# A nanobody against a Burkholderiales Ppx/GppA phosphatase domain-containing protein

## The starting design and its pose

The target was a Ppx/GppA phosphatase domain-containing protein from Burkholderiales, possibly just one domain of it, and the binder was a 124-residue nanobody (VHH). Every structure and binding verdict here came from computation, not experiment.

Target sequence: MALQRPSTPKRRSLPAAARPDPRREMLRDGLRQTVDHLKQRRADLIDAGTIADYVALNWLEWHGGSLRLTIVGGNVCKQMAPAAPTS

Starting design: QVQLQESGGGLVQAGGSLRLSCTVSGRTFSTAVMGWFRQAAGKGREFVAAMLWSLGTTYHTDSVKGRFTISKDSAKNTMYLQMNSLKPEDTAVYYCAHQNSAQSLTDEELFKNWGQGTQVTVSS

Predicted structure:
Amino acid sequence: MALQRPSTPKRRSLPAAARPDPRREMLRDGLRQTVDHLKQRRADLIDAGTIADYVALNWLEWHGGSLRLTIVGGNVCKQMAPAAPTS
Amino acid sequence: QVQLQESGGGLVQAGGSLRLSCTVSGRTFSTAVMGWFRQAAGKGREFVAAMLWSLGTTYHTDSVKGRFTISKDSAKNTMYLQMNSLKPEDTAVYYCAHQNSAQSLTDEELFKNWGQGTQVTVSS
């Protein structure tokens, strides 16, 4: 018997465009906490790379040198599912 | 603590250029903001430019935008302010400053550590 390569189930992976971006999902999940830190004037608790990524996504913006939530970021916060309340 | 030392000030003709340096000693910070402020004689201290240290994000006040450029050399723990097309209105004592927060790049109250200042004089 020739060595058979497994093939078929692995080749039916989801299209790349349908898979969530893990970094974007992490950023989405963290956006409300980030906004809460900003409201409490605790931006020292926000990682600089996270700030840069939110600005690049246009979820936060620098306005007059201050960081604020954009309309797009506000919509992301409104559309987030709450943390799964299963227990 | 963070300690800051400015250098590079002096007398320069209008239209000229000058580069200020700010050497940083003490803890380096991934979220630190470094900034330049200036104070003309008889006036309040005003924001000039700032940089989010770890990422290089910068912001310049409108009156210096296109003429001044903030930058850094991380290996030397040094921030720079390149000042081009200088005007007599740019005459001031220039201060570098540091804050641990990214809450605002421009809010003077958030900058807790300051250098001693360096005089820049722009003659006509």

Numbering runs sequentially along each chain and follows no antibody scheme.

CDR3 supplied most of the starting interface. Its Q103 lay against target R41 and A43 and hydrogen-bonded to the backbone of target L38 and A43. Binder S104 hydrogen-bonded to target S66, while binder L105 rested on target W62 and G65, pairing backbones with the glycine. Binder T106 hydrogen-bonded to the target G64 backbone, and binder D107 formed a salt bridge with target R41.

In CDR2, Y59 covered the target's G64–G65 loop, and L55 met target G49 and A52. T31, in CDR1, sat against the helical target residue A48.

Each candidate was built on the working design, the best so far, and replaced it only if predicted to bind better. All mutations were in the binder.

## CDR3 and the periphery

The first candidate combined L55→P, S104→I, L105→I and L110→F, and its predicted hold on the target was looser than the working design's. No reliable pose emerged. Isoleucine could not keep binder S104's side-chain hydrogen bond to target S66, proline constrained the CDR2 backbone, and the residues facing target W62 and R41 changed shape. Any of these could have contributed.

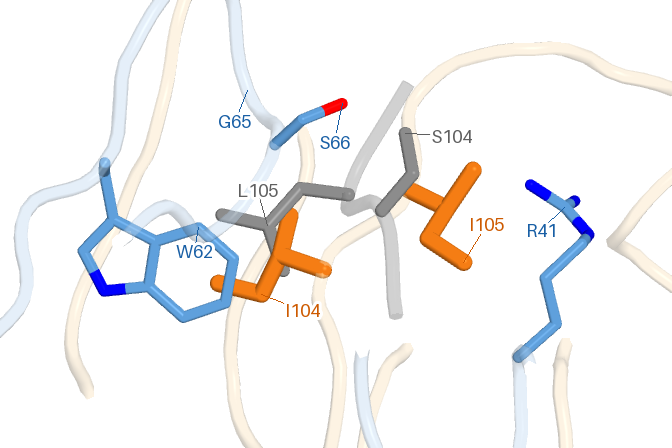
L105→I and S104→I, laid onto the earlier pose near target R41, W62, G65 and S66, with old side chains gray, new ones orange and target residues blue. Throughout, dashed lines are the polar contacts of just the one model drawn; the discussion ignores those that don't recur across predictions.

E109→S was predicted to preserve affinity. Neither the glutamate nor the serine made lasting contact with the target, so the negative charge at this CDR3 position seemed dispensable. The working design stayed as it was.

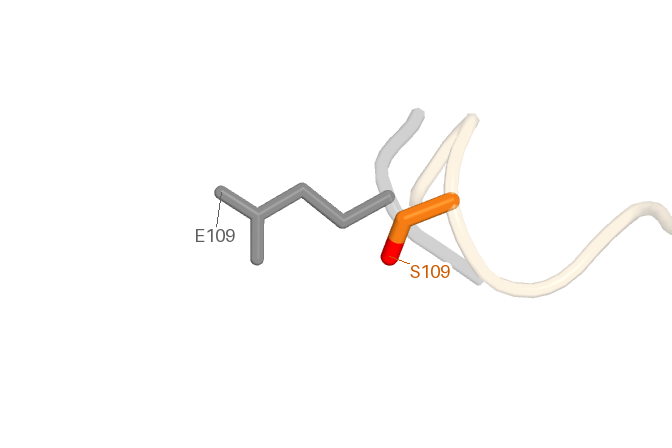
E109→S, with no target residue near enough to draw.

F29→S presumably made the binder far superior to the working design, and it was carried forward. Neither residue at this CDR1 position engaged the target consistently. The new contacts appeared in CDR3, where Q103 settled against target L38 and gained a backbone-to-backbone hydrogen bond with target L67. Removing the bulky ring may have let the loops seat differently, although the contacts did not show how.

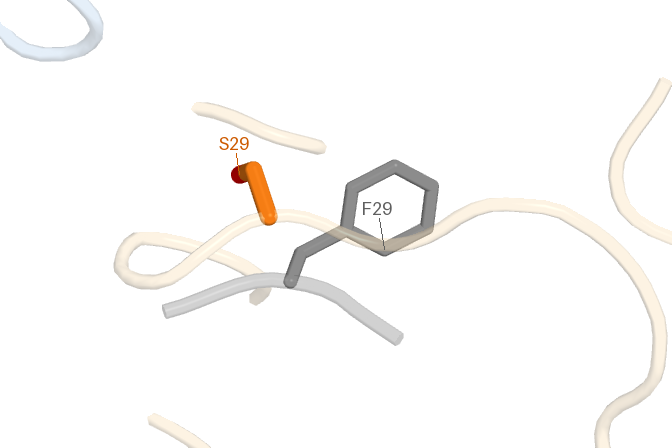
F29→S, with no target residue close enough to appear.

With N100→Y, the modelled hold became much looser. The CDR3 asparagine had only grazed target D44, yet the tyrosine variant could not be placed with confidence. So light a contact did not explain the loss; the large ring may have crowded the loop or disturbed its shape.

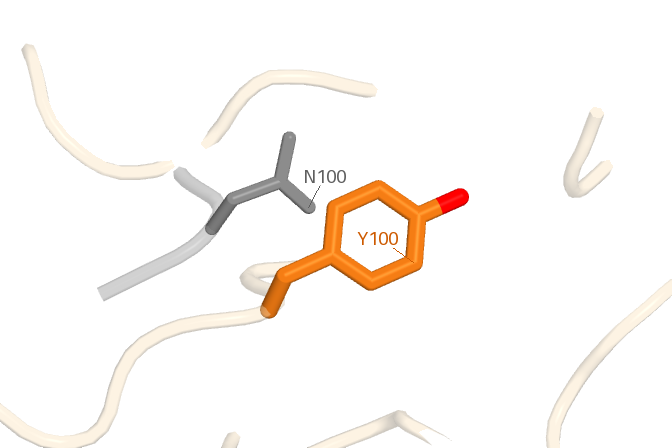
N100→Y, shown without target residues because none lay close enough.

T31→R, Y59→S, L105→Y and L110→E together were predicted to reduce affinity sharply, and the pose became uncertain. The set removed the binder's ring over target G64 and G65 and enlarged the side chain against target W62. It also added charges where binder T31 had brushed target A43, D44, I46 and A48 and binder L110 had brushed target R41. No one mutation could be blamed.

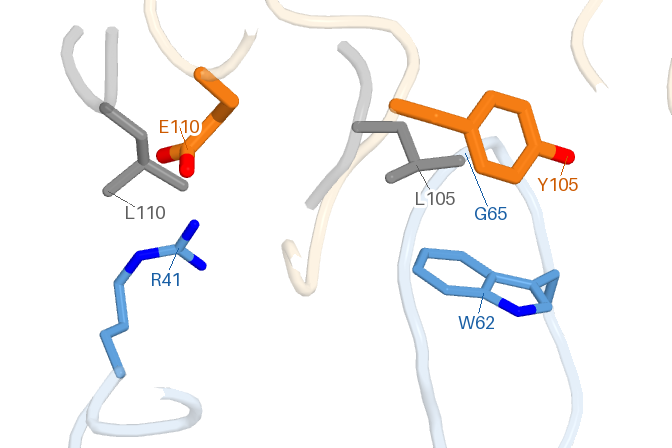
L105→Y and L110→E beside target R41, W62 and G65.

## The target's L38–A43 stretch and glycine loop

Q103→L presumably left the binder far inferior, and no dependable pose was found. The glutamine had hydrogen-bonded to the backbone of target L38, R42 and A43 while nestling against L38, R41 and A43. Leucine offered similar bulk without an amide, which suggested that this site needed polar partners for its backbone groups.

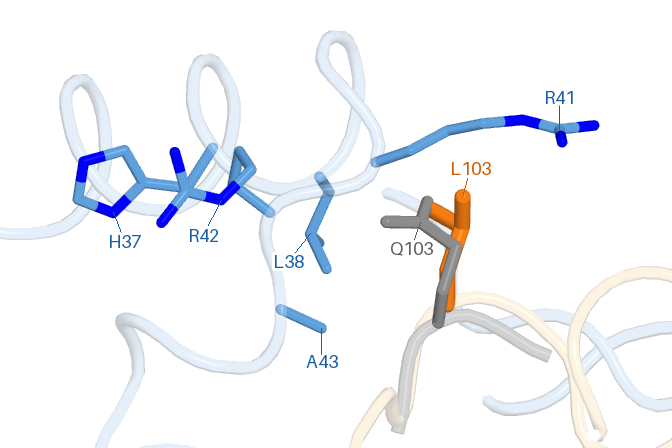
Q103→L among target H37, L38, R41, R42 and A43.

Y59→T gave a much looser predicted hold. The tyrosine had covered target G64 and G65, whereas the threonine no longer engaged the target. Glycines leave their backbone exposed, a flat surface that suits an aromatic ring and was probably beyond a short side chain's reach. Binder T106 picked up a hydrogen bond to the target G64 backbone, but this did not compensate.

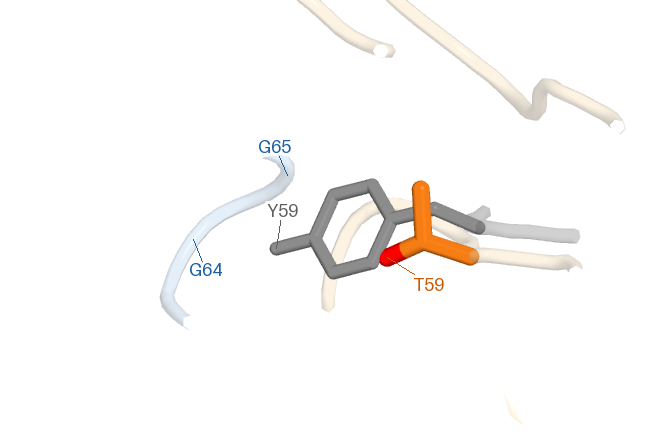
Y59→T next to target G64 and G65.

L105→I, this time alone, was predicted to reduce affinity greatly. The leucine had rested on target W62 and G65 and shared a backbone hydrogen bond with G65; the isoleucine variant had no convincing pose. The two residues are equally large and similarly hydrophobic, so shape was the likely cause. Isoleucine branches right beside the backbone, where it could have hindered that pairing.

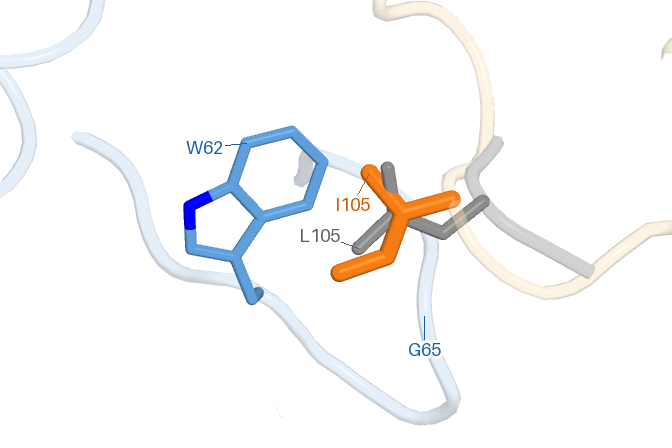
L105→I alongside target W62 and G65.

Q103→N presumably made the binder superior, and it joined the working design. Asparagine kept the hydrogen bonds to the backbone of target L38, R42 and A43, the backbone pairing with target L67, and the packing against R41 and A43. Only the packing against L38 dropped away. The contacts showed no gain, but a shorter, less flexible amide may have made the same bonds with less strain.

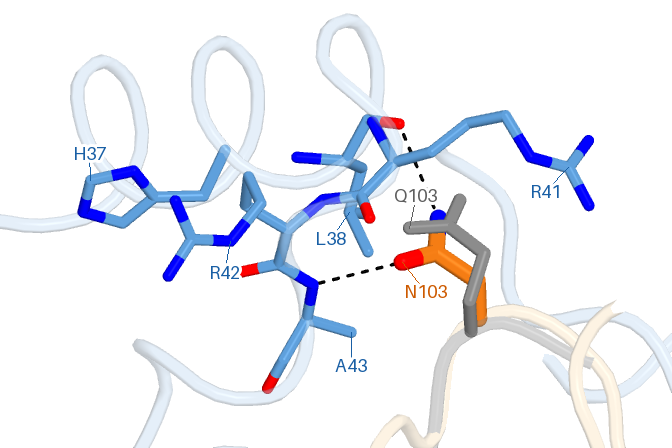
Q103→N surrounded by target H37, L38, R41, R42 and A43.

## The rim around target A48 and D44

For L55→W, T57→D, N100→S and N103→A, the computed hold was much looser, and the binder found no settled placement. Alanine removed the amide that bonded to the target backbone, a plausible cause given the leucine result. However, the candidate also put a large ring where binder L55 met target A48 and A52, placed a charge where binder T57 met target W62, and shortened the residue near target D44.

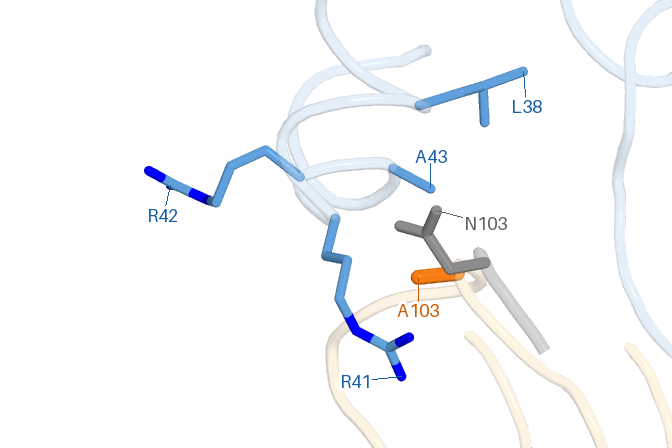
N103→A, laid onto the earlier pose with target L38, R41, R42 and A43.

T31→G, L52→A, S54→D and S101→K were together expected to reduce affinity severely. Glycine gave up the side chain that lay against target A48, and alanine trimmed a leucine at the edge of target W62. The new charges replaced small serines, binder S54 near target A48 and binder S101 near target R41, A43 and D44. With no trustworthy pose, these effects could not be separated.

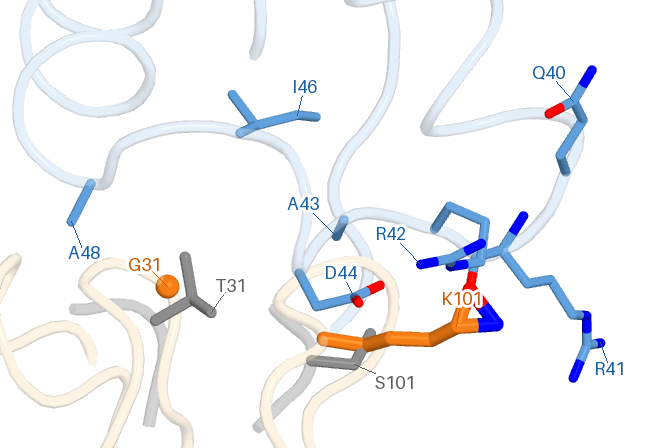
S101→K and T31→G, with target residues including R41, A43, D44 and A48.

T28→L, S54→A, Q99→M and F111→Y presumably made the binder far inferior, again without a well-defined pose. Of the original residues, only binder S54 had reached the target, and then just the edge of A48. The contacts offered little explanation, though altered support for the loops was a possibility.

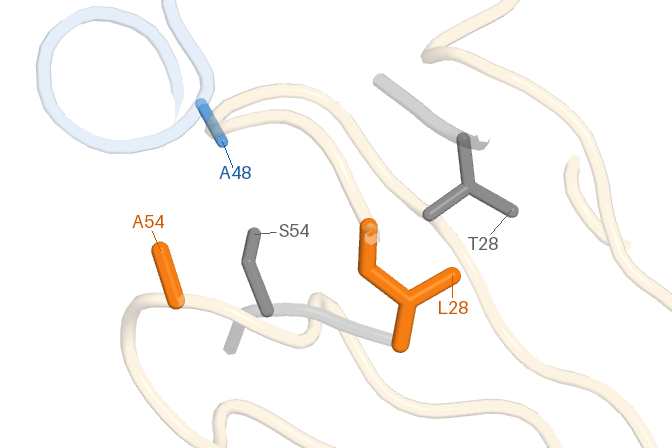
S54→A and T28→L, drawn with target A48.

After E108→R, the predicted hold was neither firmer nor looser. Both side chains stayed clear of steady interaction with the target, which probably explained why even a charge reversal in CDR3 was tolerated. The mutation was not kept at this stage.

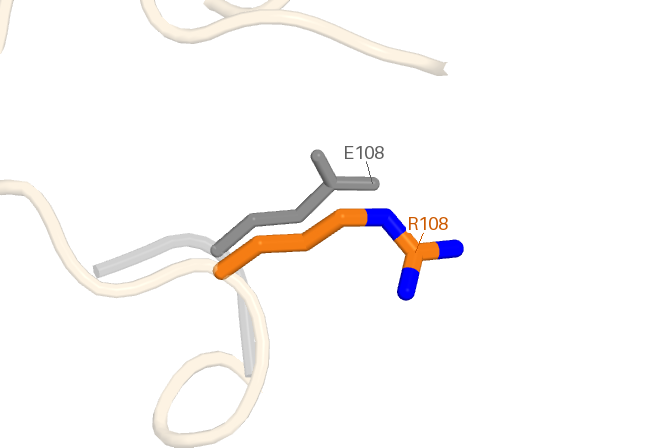
E108→R, with no target residue within drawing range.

S30→Q, S54→W, Y59→A and S101→R were predicted to reduce affinity substantially. The new arginine formed a salt bridge with target D44 and a hydrogen bond to the target R41 backbone, but it also approached the like charge of target R42. Binder A59 lost the glycine loop, binder W54 found no stable partner, and binder Q30 only skimmed target A48. Elsewhere, binder T31 came away from A48 and binder S104 lost its hydrogen bond to target S66. One new salt bridge evidently did not offset the rest.

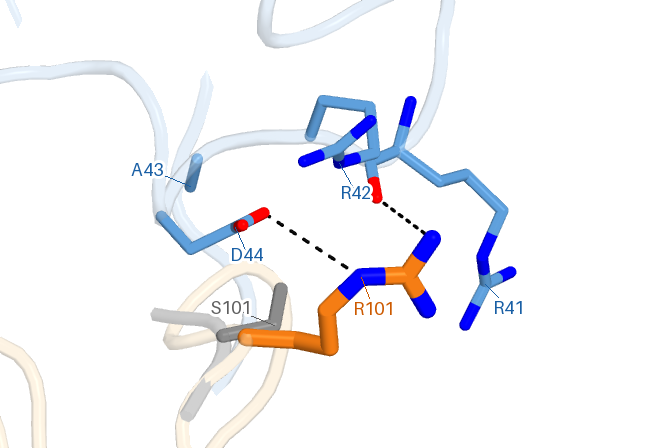
S101→R near target R41, R42, A43 and D44.

## Around target R41, W62 and S66

S29→F, S54→T, Q99→E and N103→Q presumably left the binder far inferior, with its position on the target unresolved. Two of these reversed the earlier gains at binder positions 29 and 103, which could account for much of the loss. The added methyl near target A48 and the new charge at binder position 99 were not tested separately.

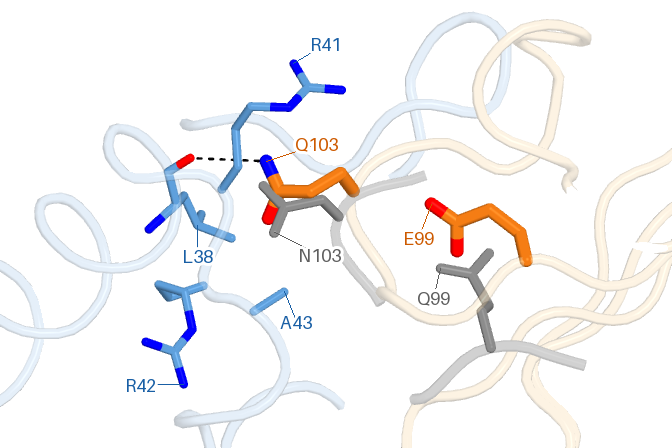
N103→Q and Q99→E, with target L38, R41, R42 and A43.

N103→R produced a far looser modelled hold and no credible pose. Arginine can donate hydrogen bonds, but it was probably too long for the site where asparagine bonded to the backbone of target L38, R42 and A43. It would also have brought positive charge close to target R41 and R42. Polarity alone apparently was not enough.

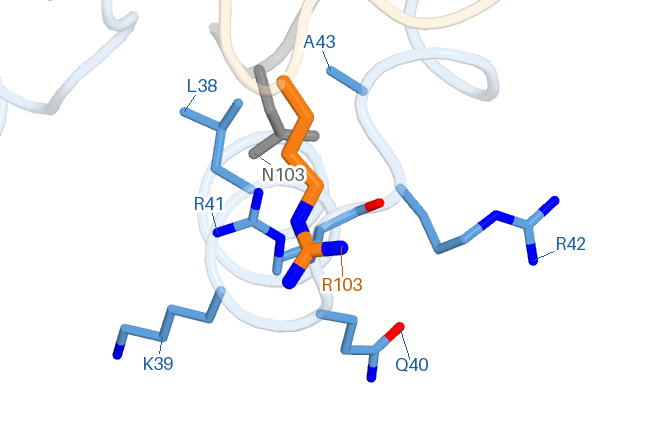
N103→R, laid onto the earlier pose beside the target stretch from L38 to A43.

M34→L, T57→I, E108→R and E109→S were predicted to enhance affinity, and all four entered the working design. Binder I57 lay against target W62 as the threonine had, offering the ring a more hydrophobic surface. Binder S109 now lightly touched target R41, while binder positions 34 and 108 still had no regular target partner. E108→R and E109→S had each been neutral alone, which hinted at T57→I or M34→L, but a joint effect remained possible.

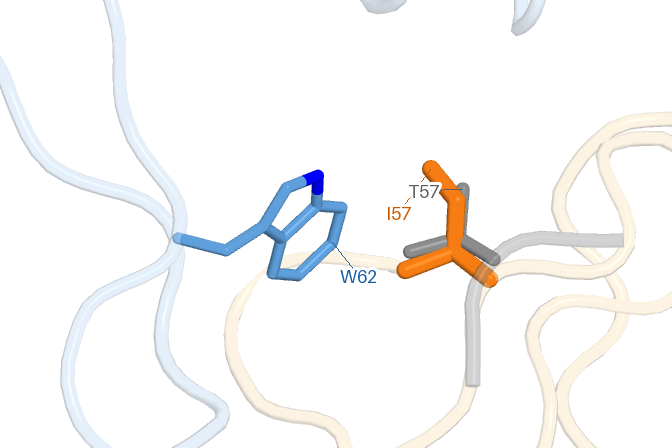
T57→I beside target W62.

S104→T presumably made the binder far inferior and was dropped. Threonine kept both the hydrogen bond and the packing with target S66, so the contacts did not explain the result. Its extra methyl, branching close to the backbone, may have strained this closely fitted part of CDR3.

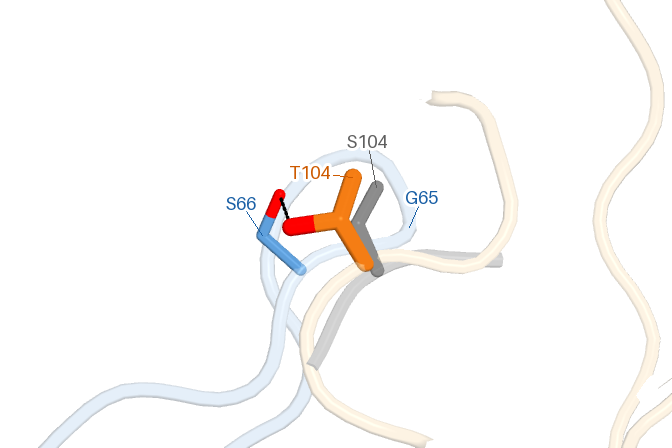
S104→T next to target G65 and S66.

## The resulting complex

The best design carried F29→S, M34→L, T57→I, Q103→N, E108→R and E109→S. It was predicted to bind far better than the start, although confidence in its modelled interface was only moderate.

Final design: QVQLQESGGGLVQAGGSLRLSCTVSGRTSSTAVLGWFRQAAGKGREFVAAMLWSLGITYHTDSVKGRFTISKDSAKNTMYLQMNSLKPEDTAVYYCAHQNSANSLTDRSLFKNWGQGTQVTVSS

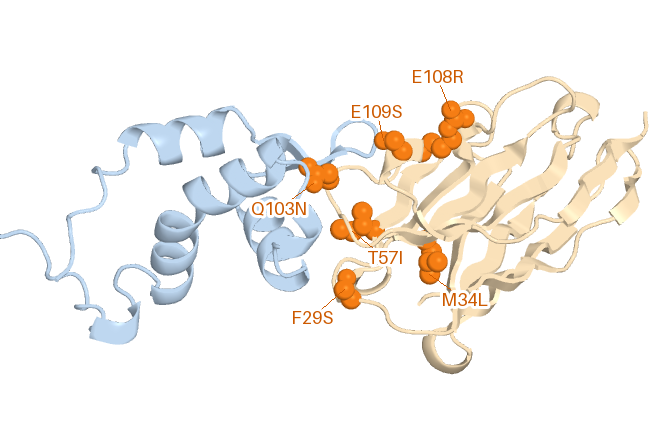
The whole final complex, with the target pale blue, the binder pale orange and side chains that differ from the start as orange spheres.

## What this target wants

The predictions favored an interface centered on binder positions 103 to 105. Position 103 needed a neutral amide, preferably asparagine, to bond to the backbone of target L38, R42 and A43 while its own backbone paired with target L67. Position 104 favored serine against target S66, and position 105 leucine against target W62 and G65. In CDR2, tyrosine at 59 suited the target's glycine loop, and serine was preferred to phenylalanine at CDR1 position 29, away from the contact surface.

The final model drew further support from contacts whose individual value was not isolated. Binder L52 and I57 flanked target W62, binder T31 and L55 lay against target A48, with L55 also reaching target A52, and binder S30 hydrogen-bonded to the A48 backbone. Binder D107 and L110 met target R41 through a salt bridge and packing.

The predictions argued against leucine or arginine at binder position 103, branching beside the backbone at 104 or 105, a short side chain at 59, and a bulky ring at 100. Binder positions 108 and 109 tolerated changes of charge and appeared to offer the most freedom.